The target is an adenylate kinase family enzyme from the Rhizobium/Agrobacterium group, possibly a single domain of it. The binding site combines a helical stretch near its C-terminus with neighbouring strands and loops. The binder is a helical miniprotein of 64 residues.

Target sequence: MDSLHQSSQNLRALIMGNGGSGKTWLARELGLLLDRTPAHLDNIHWEPGGCGVARDRQQVIADVESVVGLDRWLIEGVYGRYIDIALTRATLVVWLDLPEEACIANIRERGPQYSESEAALEELIVWVADYRVRQNNWNSYERHLAMFERYAGPKFRLLDRNDVGSWLANFADGLRRAGPKSANEAILS

Starting binder: MSFEEQLRNLRKQFVAGKMTFEYFIIFVVGIIASNKVNMSDEEFEKILEEGLKKRKKAKEEKKQ

Here is the predicted structure of the unmutated complex.
Amino acid sequence: MDSLHQSSQNLRALIMGNGGSGKTWLARELGLLLDRTPAHLDNIHWEPGGCGVARDRQQVIADVESVVGLDRWLIEGVYGRYIDIALTRATLVVWLDLPEEACIANIRERGPQYSESEAALEELIVWVADYRVRQNNWNSYERHLAMFERYAGPKFRLLDRNDVGSWLANFADGLRRAGPKSANEAILS
Amino acid sequence: MSFEEQLRNLRKQFVAGKMTFEYFIIFVVGIIASNKVNMSDEEFEKILEEGLKKRKKAKEEKKQ
């Protein structure tokens, strides 16, 4: 597929939201449409091996800044501290603002990941349930809302699983309407 | 924010050179859908043509 990667203004897309909201799925699907490998903030935040050990914060910040400094990127995550860095250069923001109940249902449908215990899954669910009530926390509804409202560029707030699917379908439709050769050549003389 | 305000913001960003025409199209499609606006193909094409005209005019004024 000949993608938009040759455009004169590069896309830097940020997908944010709670655990279980579908961020990873949407980032992967959007990445396929754009021929881009997404950066998943969980992969940057945690030590490898699935043991739940956070990496050193200054190292994580440095890695995030390196990705954010690129002309093109696709970043997804819950982590408001790192999202705040990405917002300075984002050209598109998508916020998956699903109700916590829907996020929890998605997590239970998925089940434990390979190295997750049932206890670790329940801890995640408890954490996800607190999204709207967490106070003084970077990874909260309040913080994501403030970031979304402050962002001045193109932005979309998606409220349920159907909104997410519809948004992706409309993005793909926009790509077809834009057409990499015929539409651009005819209009941009 | 209303559809009209969202469109005005997109147009402003496009005219300023902050996005390509391809992304302008994509985001206009996005806000039409998210705001559930019923829009004819003719109206959609007019939005795109007006954006291009304004961007071309802005580039010409910048060179003078």

The structures and binding effects here are computed, not measured, however plausible they seem. Each trial swaps binder residues in the reference, the best design so far, which at first is the starting binder.

## Position 13

Q13, in the binder's first helix, grazes the target's A152 and G153. Does Q13->L hold the target more firmly than the starting design does?

Yes, the predicted hold is firmer. Leucine settles against the target's G153 and P154, probably because a nonpolar side chain suits the proline ring better than an amide does. This variant becomes the reference.

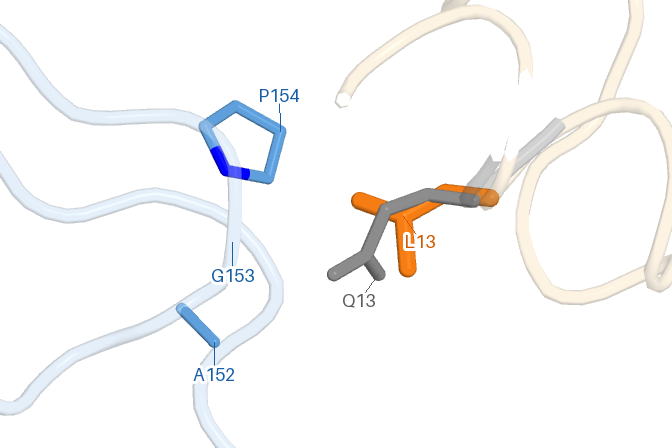
Q13->L beside the target's A152, G153 and P154, with the old side chain gray, the new one orange and target residues blue. These views use one predicted model apiece and draw its polar contacts as dashes; the text follows the consensus of the predictions, so the two can differ.

## Positions 10 and 44

The binder's L10, in helix 1, rests on the target's P154, and its F44, in helix 3, on the target's R177. Is binding lost with L10->M and F44->M?

Yes, predicted binding declines, and neither swap is kept. M10 still meets P154, but M44 only brushes R177. Losing a flat ring against arginine may be the cost, though the two swaps are not tested separately.

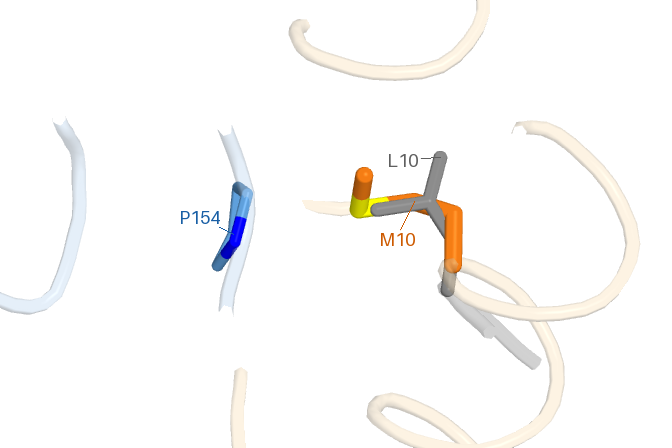
L10->M beside the target's P154.

## Position 31

I31, in the binder's second helix, leans on the target's F156. Would I31->A disrupt binding?

Yes, the model has it weakening, so I31 stays. Alanine scarcely reaches F156 and probably leaves uncovered some of the ring that isoleucine shields.

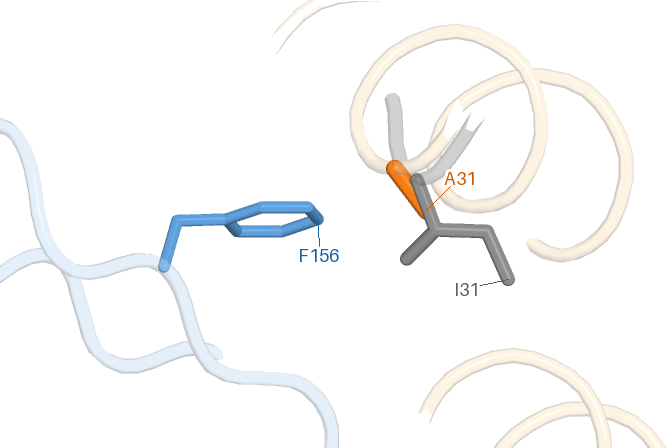
I31->A beside the target's F156.

## Position 33

A33, further along the binder's helix 2, sits against the target's N170. Would an A33->V variant lose grip?

Yes, its predicted grip loosens greatly, and the swap is dropped. The model cannot place this binder reliably. Valine's branched side chain may be too bulky so close to the target.

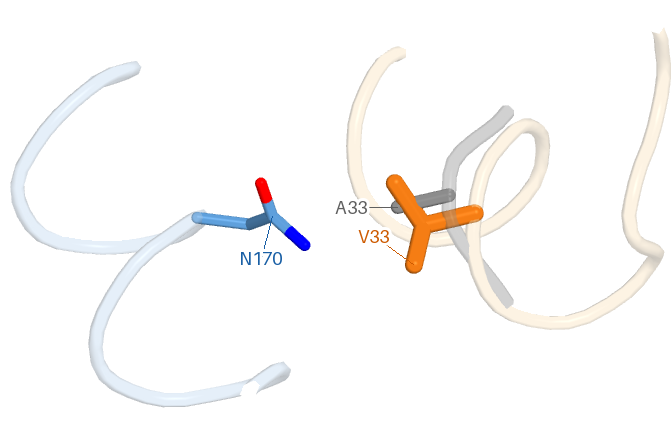
A33->V beside the target's N170.

## Position 23

The binder's Y23, early in helix 2, lies against the target's L11. Is Y23->I favourable or unfavourable for binding?

It is predicted to be strongly unfavourable, so Y23 remains. No dependable binding arrangement emerges. Isoleucine is hydrophobic too, which suggests that tyrosine's reach, flat ring or hydroxyl matters here.

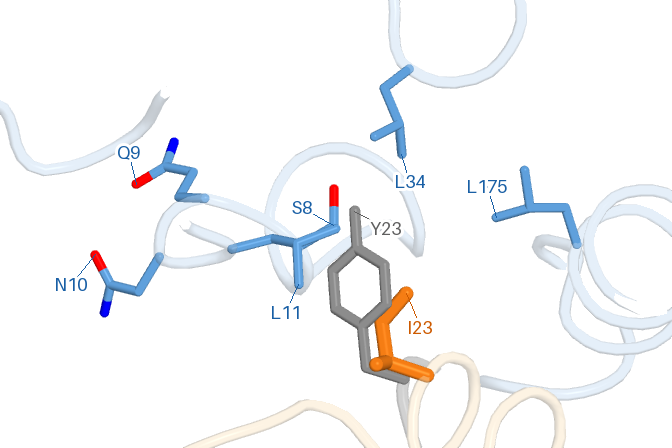
Y23->I among target residues including Q9, L11, L34 and L175.

## Positions 20 and 30

The binder's loop residue T20 touches the target's S8, while G30 in helix 2 hardly meets the target's F156. Do T20->D and G30->A give a firmer hold than the reference?

Yes, the modelled hold is firmer, and both swaps enter the reference. D20 contacts the target's S7, A30 rests on F156, and the binder's M19 now reaches the target's P154. Alanine may fill a gap and steady the helix, while aspartate may cap its start. Neither can be credited alone.

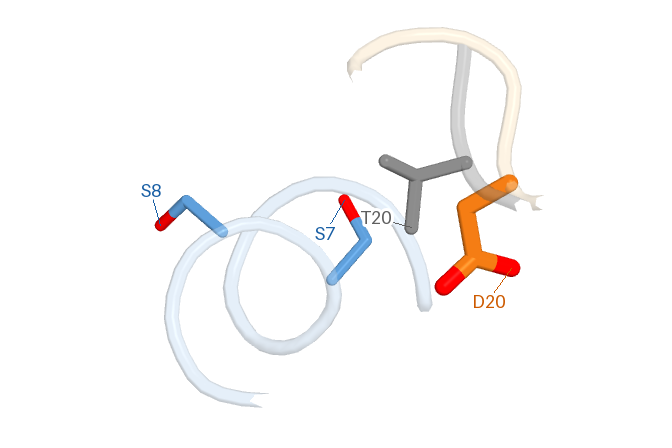
T20->D beside the target's S7 and S8.

## Positions 26 and 27

In the middle of binder helix 2, I26 meets the target's F171, G174 and L175, and F27 meets its L92, P154 and F156. Is binding lost with I26->F and F27->E?

Yes, computed binding falls steeply, and the pair is discarded. The binder's placement becomes uncertain. A larger ring could crowd position 26, and glutamate would bring a charge into a nonpolar patch. Either could be responsible.

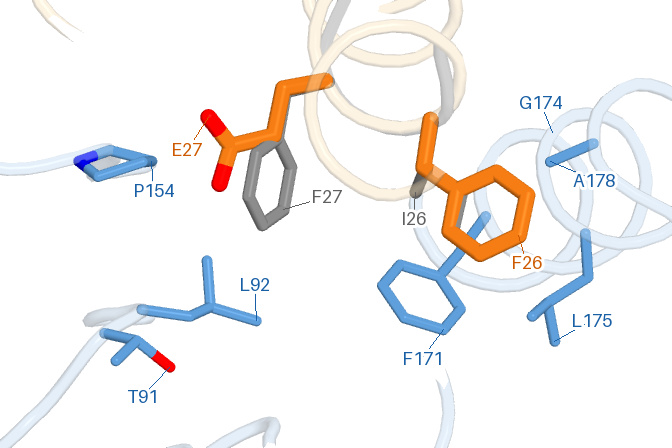
I26->F and F27->E, laid onto the earlier design's pose, near the target's L92, P154, F171, G174 and L175.

## Position 33 again

The binder's A33 still sits against the target's N170. Would A33->G disrupt binding?

No, it enhances predicted binding and joins the reference. Glycine only skims N170, while the binder's I26 gains contact with the target's A178. Together with the valine result, this suggests that less bulk here lets the helix seat better.

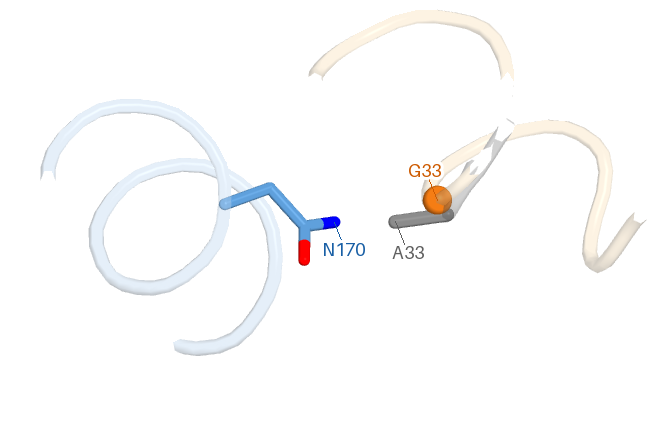
A33->G beside the target's N170.

## Position 52

L52, in binder helix 3, touches the target's L188. Would an L52->Q variant lose grip?

No, its predicted grip stays about the same, and the reference is unchanged. Glutamine makes no lasting contact with the target, so this contact near the target's C-terminus probably contributes little.

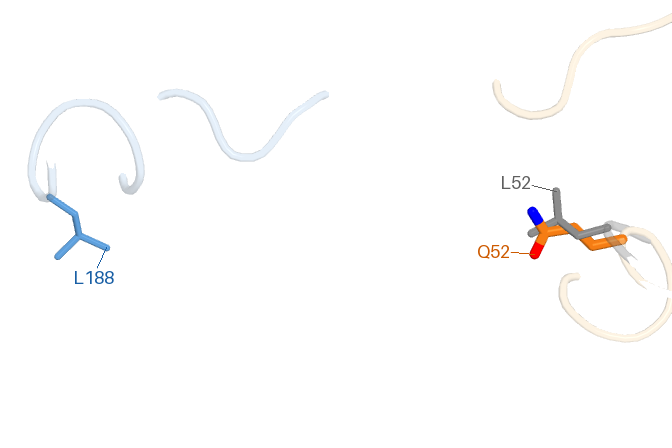
L52->Q beside the target's L188.

## Positions 17 and 26

The binder's loop residue G17 has no regular target partner, whereas I26 touches the target's F171, G174, L175 and A178. Are G17->N and I26->N together favourable or unfavourable?

They are strongly unfavourable in the model, and both are dropped. No trustworthy complex is found. A polar amide on the nonpolar surface under position 26 is a likely cause, but replacing the glycine could also strain the loop.

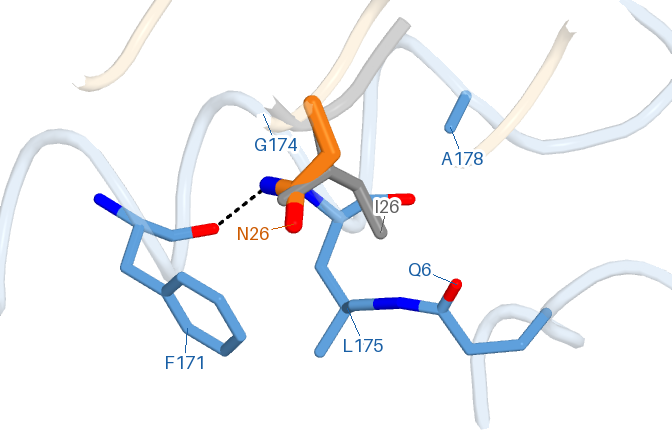
I26->N near the target's F171, G174, L175 and A178.

## Position 25

I25, in binder helix 2, lies against the target's R177 and A178. Does I25->K hold the target more firmly than the reference does?

No, the predicted hold is far weaker, so I25 stays. Lysine keeps both contacts and even adds a hydrogen bond to R177's backbone, so the contacts alone do not explain the loss. Its positive charge may sit poorly near the target's R177 and K181.

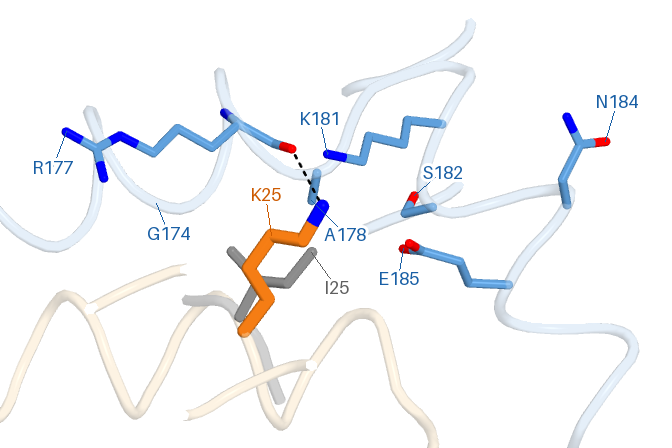
I25->K among target residues including R177, A178 and K181.

## Position 20

In the current reference, the binder's D20 has no persistent contact with the target. Is binding lost with D20->E?

No, predicted binding is preserved, but without a gain D20 stays. The longer glutamate forms a hydrogen bond to the target's N10. At an exposed edge, such a bond may be worth little more than the bonds to water it replaces.

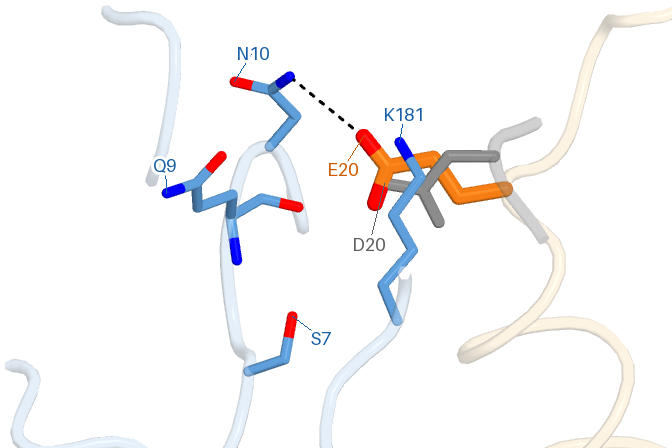
D20->E near the target's S7, Q9, N10 and K181.

## Position 34

S34, late in binder helix 2, lightly touches the target's F156 and N170. Would S34->G disrupt binding?

Yes, modelled binding weakens, and serine is retained. Only the faint N170 contact survives. Besides losing touch with F156, a second glycine next to the binder's G33 may make the helix too flexible.

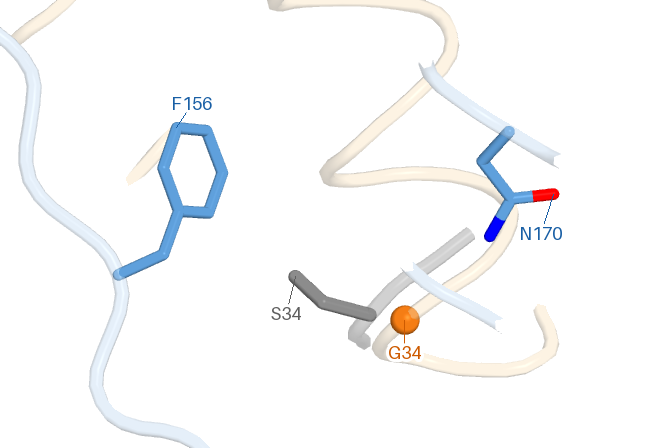
S34->G beside the target's F156 and N170.

## Positions 20 and 27

The binder's D20 lacks a stable partner, and its F27 now rests on the target's L92 and P154. Would a variant with D20->Y and F27->Y lose grip?

Yes, its computed grip loosens, and neither swap is kept. Y20 brushes the target's L4 and S7, and Y27 adds the target's F156 to its contacts. However, the binder's M19 loses P154 and its I26 loses A178. The binder may shift to accommodate the new hydroxyl at 27, or suffer from losing the aspartate.

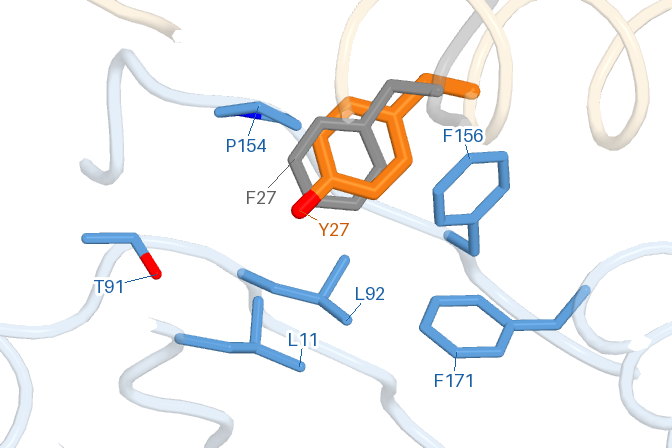
F27->Y among target residues including L92, P154 and F156.

## Positions 21 and 34

Near opposite ends of binder helix 2, F21 contacts the target's L188, and S34 grazes its F156 and N170. Are F21->Y and S34->V together favourable or unfavourable?

Neither: the pair is predicted to be neutral, and the reference stands. Y21 meets the target's S182 instead, and V34 lies against F156. The binder's D20 regains the target's S7, while its L52 loses L188. These changes may offset one another, or each may matter little.

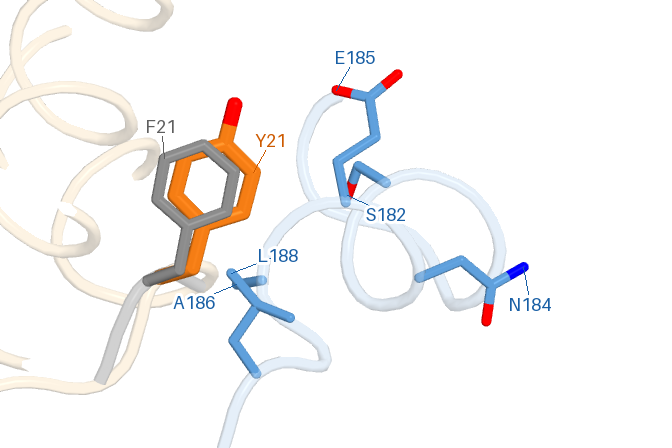
F21->Y near target residues including S182 and L188.

## Positions 9 and 48

The binder's N9, in helix 1, hydrogen-bonds to the backbone of the target's A152. Its L48, in helix 3, makes no consistent target contact. Do N9->F and L48->F give a firmer hold than the reference?

No, the predicted hold is much weaker, and both are set aside. F9 lies on the target's A152 and G153 but cannot make the side-chain hydrogen bond, and F48 still has no regular partner. The lost bond may explain the result, as may a bulkier F48 disturbing the binder's fold.

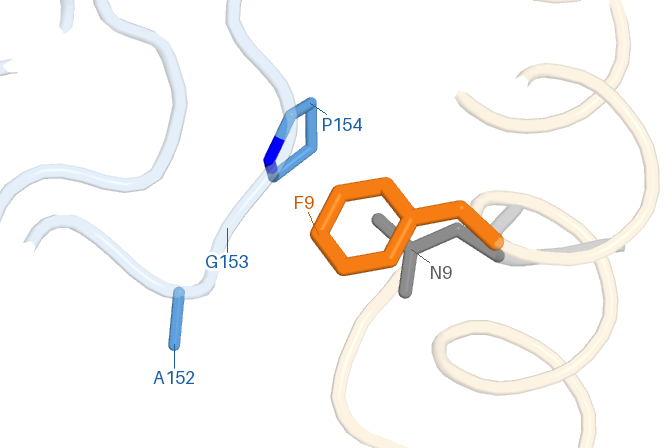
N9->F beside the target's A152, G153 and P154.

## Positions 23 and 27

The binder's Y23 contacts the target's L11, and its F27 contacts the target's L92 and P154. Is binding lost with Y23->L and F27->Y?

Yes, predicted binding declines sharply, so the reference stands. L23 keeps L11, and Y27 keeps both partners and adds the target's F156, so the contacts offer no clear explanation. The earlier isoleucine result points toward the loss of Y23, although F27->Y may contribute.

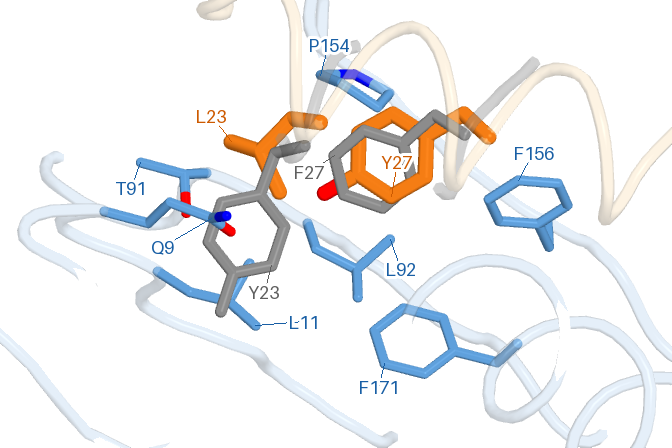
Y23->L and F27->Y among target residues including L11, L92, P154 and F156.

## Positions 27 and 52

The binder's F27 covers the target's L92 and P154, while its L52 touches the target's L188. Would F27->S and L52->N disrupt binding?

Yes, severely in the prediction, and neither is adopted. The model settles on no reliable complex. Since position 52 tolerates polar glutamine, the likelier cause is small, polar serine leaving the patch under F27 bare.

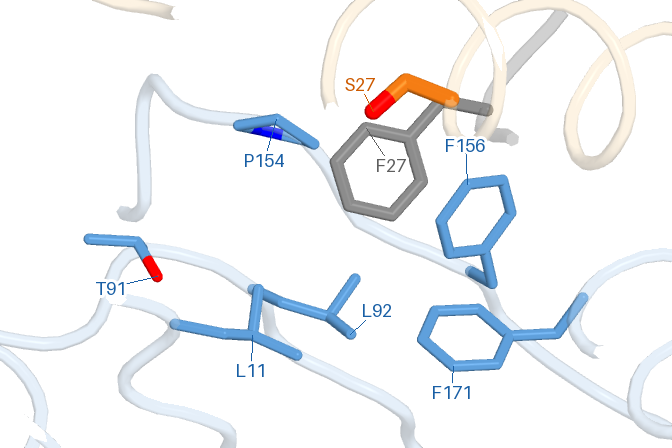
F27->S among target residues including L92, P154 and F156.

## The resulting design

The best design overall carries Q13->L, T20->D, G30->A and A33->G. Its predicted binding is far better than the starting binder's, and its interface is modelled with confidence.

Final binder: MSFEEQLRNLRKLFVAGKMDFEYFIIFVVAIIGSNKVNMSDEEFEKILEEGLKKRKKAKEEKKQ

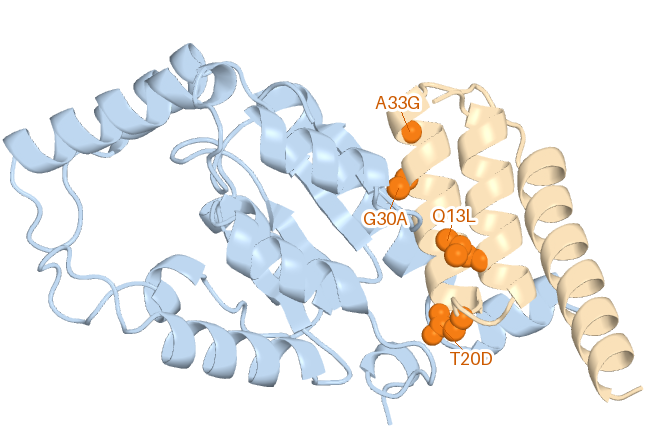
The whole final complex, with the target pale blue, the binder pale orange and side chains that differ from the start as orange spheres.

## What this target wants

The predictions favour a largely nonpolar face on binder helix 2. I26 covers the target's F171, G174, L175 and A178, and F27 covers its L92 and P154. Every variant that changes either fares worse, though always with a second swap present. Single swaps support tyrosine at binder position 23 against the target's L11, and isoleucine at 25 and 31 against its R177/A178 and F156 respectively.

Small residues are favoured where this helix runs close to the target: glycine at 33 by the target's N170, and probably alanine at 30 by its F156. On binder helix 1, leucine at 13 suits the target's P154. The binder's N9, with its backbone hydrogen bond, and its L10 and F44 are worth keeping, on less direct evidence. Binder position 20 accepts either acidic residue, and 52 tolerates glutamine.

In the binder, the predictions argue against bulk at 33, lysine at 25, aliphatic replacements at 23, alanine at 31, glycine at 34, and polar side chains at 26 or 27. An added contact or hydrogen bond does not by itself improve predicted binding.